An arginine sat on a helix of the target, a DnaA C-terminal domain-containing protein from Mesorhizobium sp. Pch-S, beside a hydrophobic patch edged with acidic residues. This was the site for a 115-residue nanobody. All structures and binding changes here were computed, with nothing measured at the bench.

Target sequence: MEPHRFCPFEGAGMSFVTPASQIIAGARPIVIPRTEAQQIIADVAHEHGVTYAEVLSASRARKLVVARYDAMAAVYRAKPQLSLMQMGKMFRRDPKTVWHGLMRRGLK

Starting nanobody: QVQLQESGGGLVQAGGSLRLSCAVSGIDGTFRRAYWYRQAPGKQRELVAIILGRGTTFYADSAKGRFTISRDNTKNTVYLQMDNLKPEDTAVYYCNADWGIDTYWGQGTQVTVSS

Modelled complex:
């Protein structure tokens, strides 16, 4: 079955709470559109062989830490106007952690 | 000794088209992500377009509908097709290729759009 066509984008981003997570029997999941930043994170995660959820997780596994910092750098390159606080919310991390990751890449 | 060589810039009349190329050499494998930036005289460098490793693209508002970023992994090259050019598009255009930890910049190519 084709993904559901109804996929509205919201003002500050293209995020959307999917009803499919509440309806499981026989239903196809509704594809929730990602914001540009979320899609960058997802693509970087894929390049590292990990998932979007794992990048946002609290895990400190080396592979995930590397992917997470790469994703932070990629997001910052695409959207250099983002504050450390905004990026911290995006990555579920303290702004200091974001700052550290960017500093290691020469971006701050 | 990674090199990014931009080409395809030049002088064009408003409404015209140009295709920029950024050829990557001196490294095995292809870049994960690539970006086009531009910088007009007296202005800050600004993002124009992004192409991700899986081929997903994003554009600045000023470029949407007129510019198309693409990549050819067999030639290790990224492109920017620029259509319906306006004098406001006059700038030096820079490519940036990103391998994760390492990123590299080209030296830029001038695009001048006359009215």
């Amino acid at each position: 079955m084709e993904p559901h066509r109804f996929c509205p984008f919201e003002g500050a981003g293209m995020s959307f709470v999917t009803p499919a997570s509440q309806i499981i029997a026989g239903a196809r999941p509704i594809v929730i559109p990602r914001t540009e930043a979320q899609q960058i994170i997802a693509d970087v995660a894929h390049e590292h062989g990990v998932t979007y959820a794992e990048v946002l997780s609290a895990s400190r596994a080396r592979k995930l830490v590397v992917a997470r910092y790469d994703a932070m750098a990629a997001v910052y390159r695409a959207k250099p106007q983002l504050s450390l606080m905004q990026m911290g919310k995006m990555f579920r991390r303290d702004p200091k952690t974001v700052w550290h990751g960017l500093m290691r890449r020469g971006l701050k | 000794q990674v090199q990014l060589q931009e080409s395809g810039g030049g002088l064009v009349q408003a409404g015209g088209s140009l295709r920029l190329s950024c050829a990557v050499s001196g490294i095995d494998g292809t870049f994960r992500r690539a970006y086009w930036y531009r910088q007009a005289p007296g202005k800050q460098r600004e993002l124009v377009a992004i192409i991700l490793g899986r081929g997903t693209t994003f554009y600045a508002d000023s470029a949407k509908g007129r510019f198309t970023i693409s990549r050819d992994n067999t030639k290790n090259t990224v492109y920017l097709q620029m259509d319906n050019l306006k004098p406001e598009d006059t700038a030096v255009y820079y490519c940036n290729a990103d391998w994760g930890i390492d990123t590299y910049w080209g030296q830029g190519t001038q695009v001048t759009v006359s009215s």

Numbering is sequential along each chain, without an antibody scheme. The nanobody's Y35, Y37, N96 and T103 surrounded that arginine, R77. Its CDR2 loop covered target I40, D43 and A78, while its CDR1 arginines faced target E47 and D70. This design was the first baseline, the running best on which each variant was built.

The first variant, L52H+G53V, changed a CDR2 leucine resting on target I40 and D43 and a glycine grazing E47. It was predicted to diminish binding sharply, and no reliable pose emerged. A polar histidine may have suited I40 poorly, or valine may have crowded the loop.

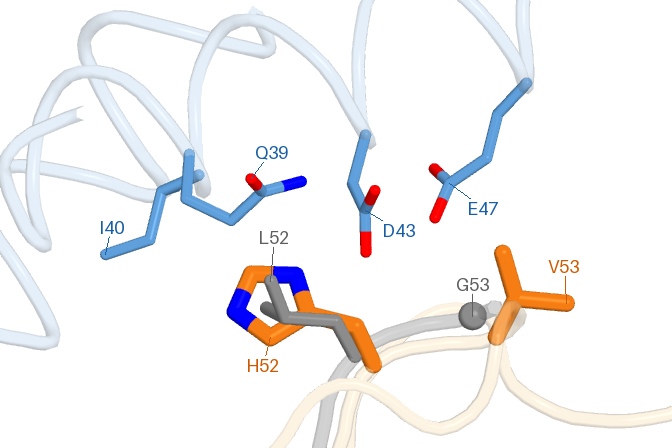
L52H+G53V near target I40, D43 and E47, with old side chains gray, new ones orange and target residues blue. In every panel, a dashed line is a polar contact in that particular model; the discussion ignores those that don't recur across predictions.

F58V+G100D replaced a CDR2 ring lying against target E36, Q39 and I40, and a CDR3 glycine whose backbone hydrogen-bonded to target R105. Predicted binding hardly moved, and the baseline stayed. Valine kept only I40 and aspartate made no lasting contact, so the lost interactions seemed dispensable here.

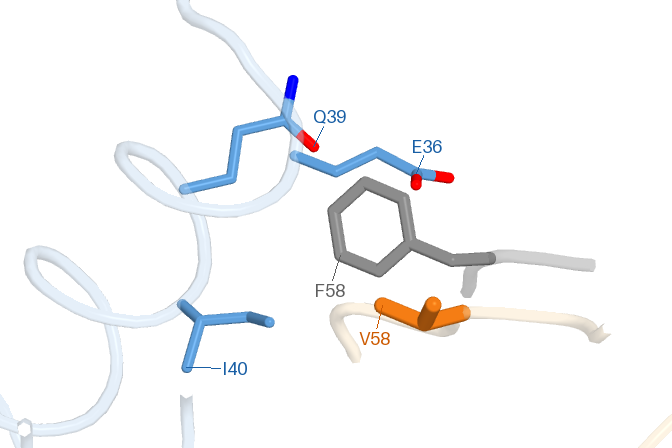
F58V beside target E36, Q39 and I40.

In I50G+R54N, both in CDR2, the original isoleucine touched target A78, and the arginine lay along D43 and H46. The pair was computed to be strongly unfavorable. The nanobody could not be placed with confidence, perhaps because both mutations removed packing surface.

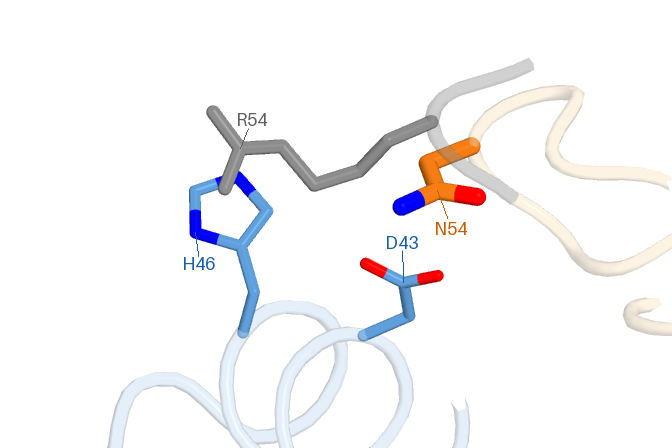
R54N beside target D43 and H46.

Y35E+F58H exchanged two aromatics, the CDR1 tyrosine against target R77 and the phenylalanine over I40. This variant was expected to be a much weaker binder and had no dependable pose. Glutamate might look like a natural partner for arginine, but it lacks a ring's broad face. The histidine could also have contributed.

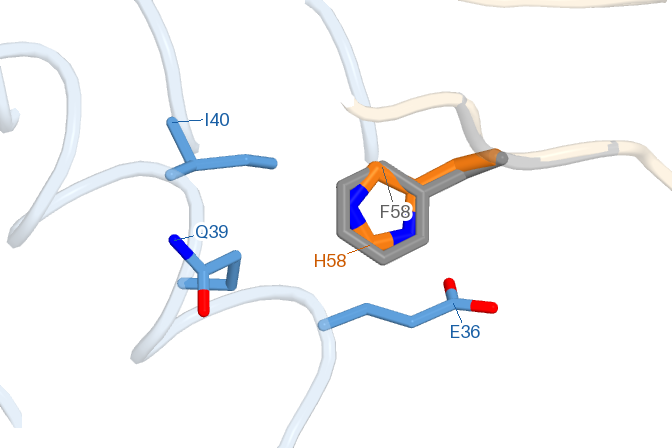
F58H near target E36, Q39 and I40.

R32A+L52Q removed a CDR1 arginine that hydrogen-bonded to target H48 and formed a salt bridge with D70, along with the leucine on I40. Predicted binding fell steeply, leaving no convincing pose. As in the first variant, a polar replacement for the nanobody's L52 was a suspect, though it was never tested alone.

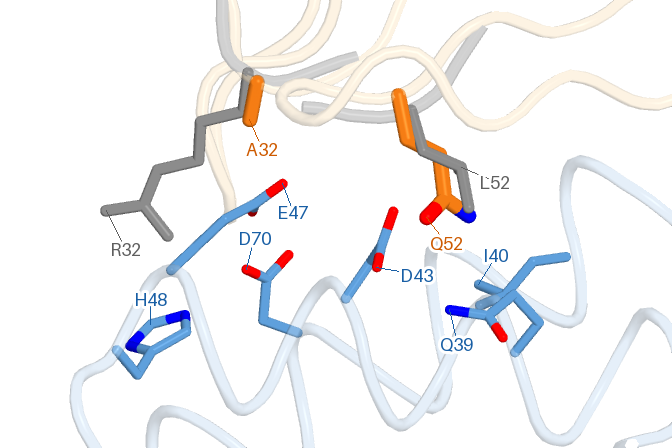
R32A+L52Q near target I40, D43, H48 and D70.

R32K+R54H swapped the arginine at target H48 and D70 and the one along D43 and H46. It was computed to be unfavorable. Histidine kept the packing and added a hydrogen bond to target H46, whereas lysine merely brushed E47. Keeping the charge had not kept the salt bridge, though either mutation could have caused the decline.

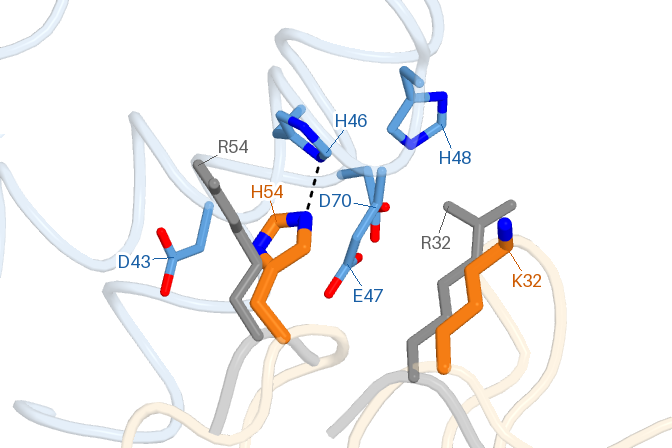
R32K+R54H with target D43, H46, E47, H48 and D70.

R32P changed only the arginine bonded to target H48 and D70. It was predicted to boost binding greatly and became the baseline. Proline made no persistent target contact, but its neighbor R33 gained packing against target E47. Proline restricts the backbone, so it may have held CDR1 in a useful shape, something alanine and lysine would do less well.

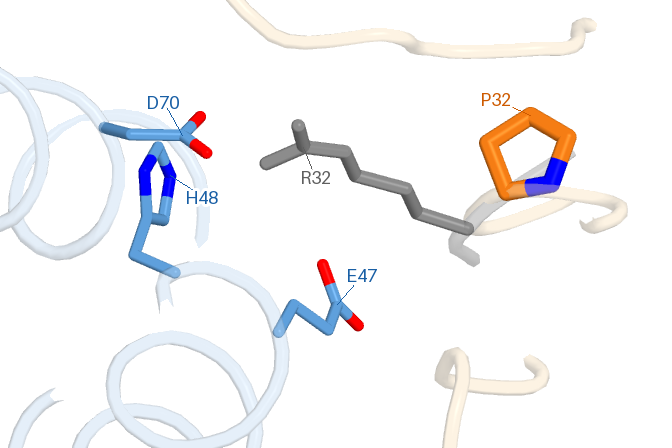
R32P near target E47, H48 and D70.

R54S+D102N altered the arginine lying on target D43 and H46, by now salt-bridged to D43, and a CDR3 aspartate without a stable contact. The result was expected to be a far weaker binder. Serine scarcely reached D43, the nanobody shifted, and hydrogen bonds to target R77 and R105 disappeared. The arginine may have anchored this version of CDR2, although D102N could have mattered too.

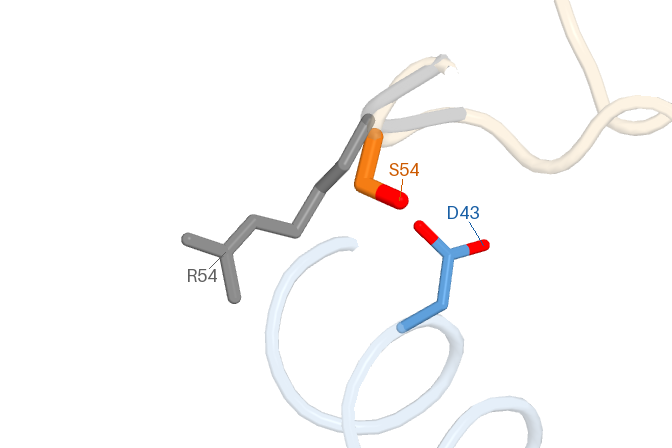
R54S beside target D43.

G53R+T56N replaced two CDR2 residues: a glycine whose backbone hydrogen-bonded to target E47, and a threonine hydrogen-bonded to D43. The pair was computed to be favorable and was carried forward. Arginine lay against E47, while asparagine kept the bond to D43 and added packing. A close approach between like charges, nanobody D98 and target D70, also vanished. Fuller coverage of the acidic helix plausibly helped.

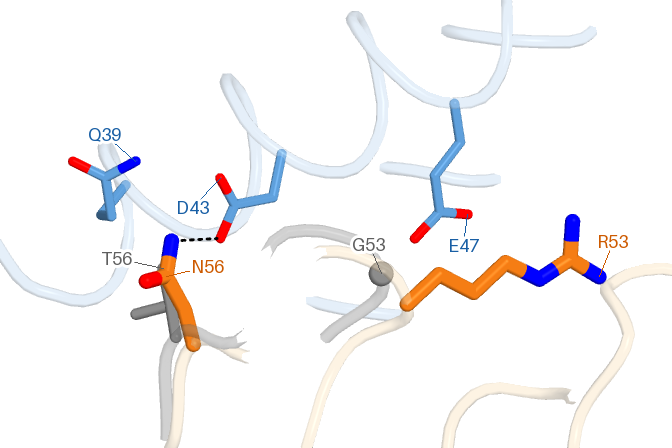
G53R+T56N with target Q39, D43 and E47.

L52F+R54S revisited the leucine on target I40 and D43 and the arginine along D43 and H46. It was predicted to boost binding, and both mutations joined the baseline. Phenylalanine extended the packing to target V44, and serine hydrogen-bonded to D43. Nanobody F58 traded target Q39 for A78, and nanobody D98 again neared target D70. The larger hydrophobic ring may have filled the patch better. R54S had earlier been part of a steep predicted loss, so its effect may depend on its neighbors, including the newly added R53.

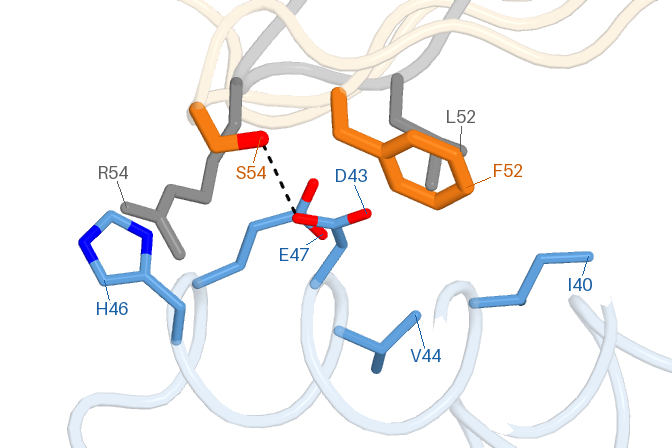
L52F+R54S with target I40, D43, V44 and H46.

R33K+G100E changed the CDR1 arginine bridging target E47 and D70 and the glycine bonded to R105. It was computed to be highly unfavorable. Lysine kept both salt bridges and even added contacts with target V44 and A74, while glutamate lost the bond to R105. The contacts did not readily explain the drop, since that bond had been lost before with little effect.

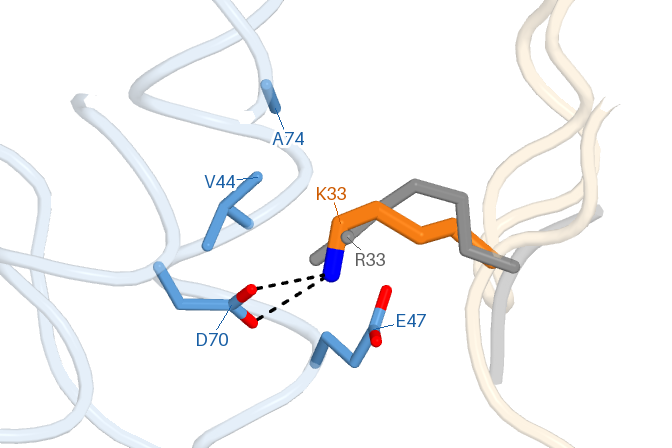
R33K among target V44, E47, D70 and A74.

P32L+S54Y replaced the proline, which had no regular target partner, and the serine bonded to target D43. It was computed to be about neutral and was not kept. Leucine reached target E47, as did nanobody F52, and tyrosine leaned on target H46. These gains may have been offset by the lost hydrogen bond and by nanobody R33 nearing the similarly charged target R105.

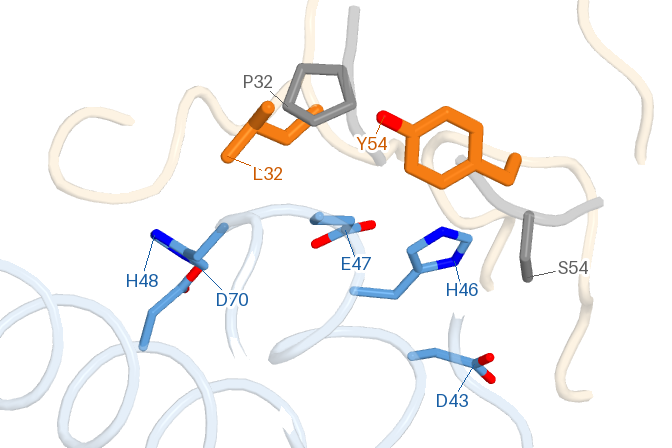
P32L+S54Y with target D43, H46 and E47.

F58Y+T103D modified the ring on target E36, I40 and A78 and a CDR3 threonine skimming R77 and R105. Expected binding was essentially unchanged, so the baseline stood. Tyrosine added a hydrogen bond to the A78 backbone, and aspartate formed salt bridges with both target arginines. Such polar contacts may only repay the cost of shedding water.

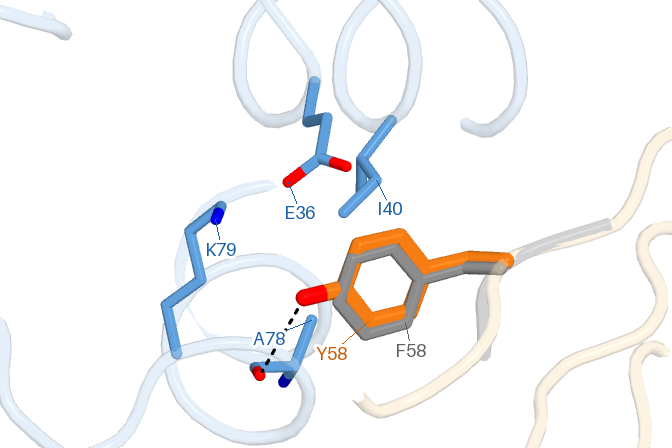
F58Y beside target E36, I40, A78 and K79.

S54G+F58Y combined the same ring change with removal of the serine bonded to target D43. This variant was predicted to bind about as well as the baseline and was set aside. Glycine only grazed target H46, tyrosine preserved the ring's packing, and nanobody F52 reached target E47. The serine's hydrogen bond appeared to be optional.

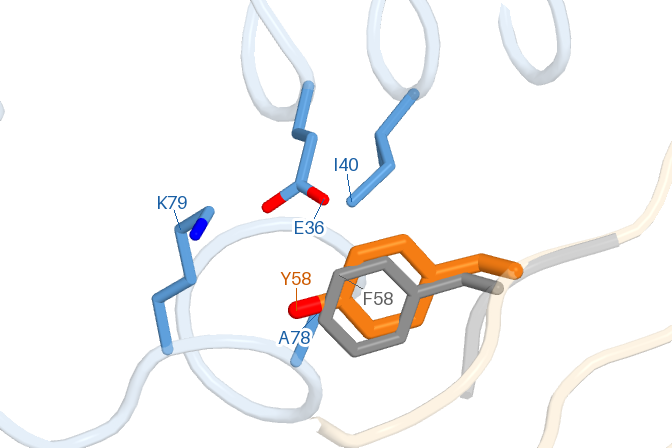
F58Y with target E36, I40, A78 and K79.

R33Q+F58Y paired that ring change with replacement of the arginine between target E47 and D70. It was predicted to diminish binding severely, with no trustworthy pose. Because F58Y had been tolerated twice, the likelier cause was glutamine, which is neutral and cannot form those salt bridges.

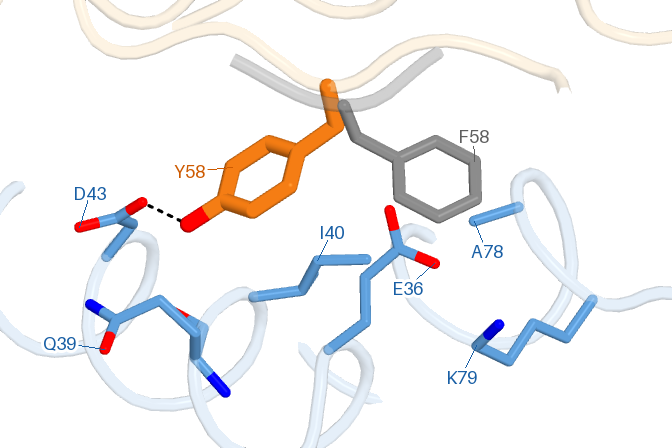
F58Y near target E36, Q39, I40 and A78.

Y35I changed only the tyrosine lying against target R77. It was expected to be a much weaker binder. Isoleucine made no sustained contact, the pose moved, and nanobody Y37 and N96 lost their hydrogen bonds to R77. The ring probably supported that whole cluster, which would also fit the earlier variant containing Y35E.

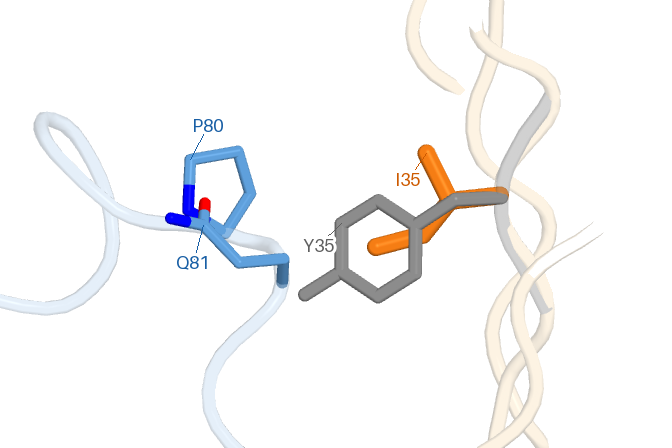
Y35I with target P80 and Q81.

The best design carried R32P+L52F+G53R+R54S+T56N. It had a confidently modelled interface and was expected to be a far stronger binder than the starting nanobody.

Final sequence: QVQLQESGGGLVQAGGSLRLSCAVSGIDGTFPRAYWYRQAPGKQRELVAIIFRSGNTFYADSAKGRFTISRDNTKNTVYLQMDNLKPEDTAVYYCNADWGIDTYWGQGTQVTVSS

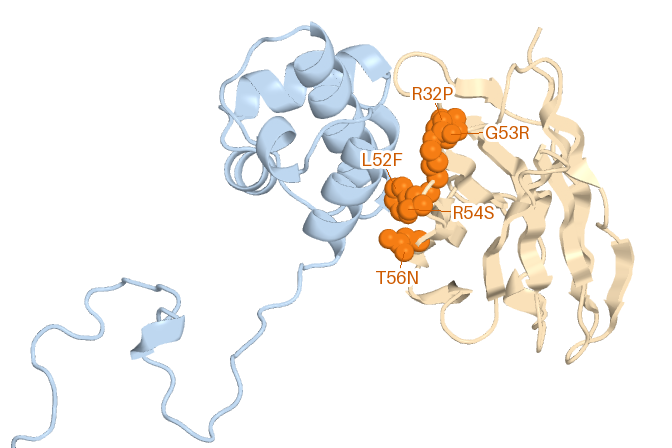
The final complex, with the target pale blue, the nanobody pale orange and side chains that differ from the start as orange spheres.

Against this target, the predictions favored three anchors: a tyrosine at nanobody position 35 against target R77, backed by the nanobody's Y37 and N96; an arginine at 33 between target E47 and D70; and a large hydrophobic side chain at 52 over target I40 and V44. They also favored the nanobody's R53 and N56 together along the acidic helix, and proline over arginine at 32, where leucine was tolerated in one pairing.

Nanobody position 58 accepted phenylalanine, tyrosine or valine, and 54 was permissive once its neighbors had changed. The changes to avoid were losing the ring at 35 and, on the evidence of paired mutations only, putting a polar residue at 52, glycine at 50, or lysine or glutamine at 33. Extra hydrogen bonds and salt bridges did not reliably improve predicted binding.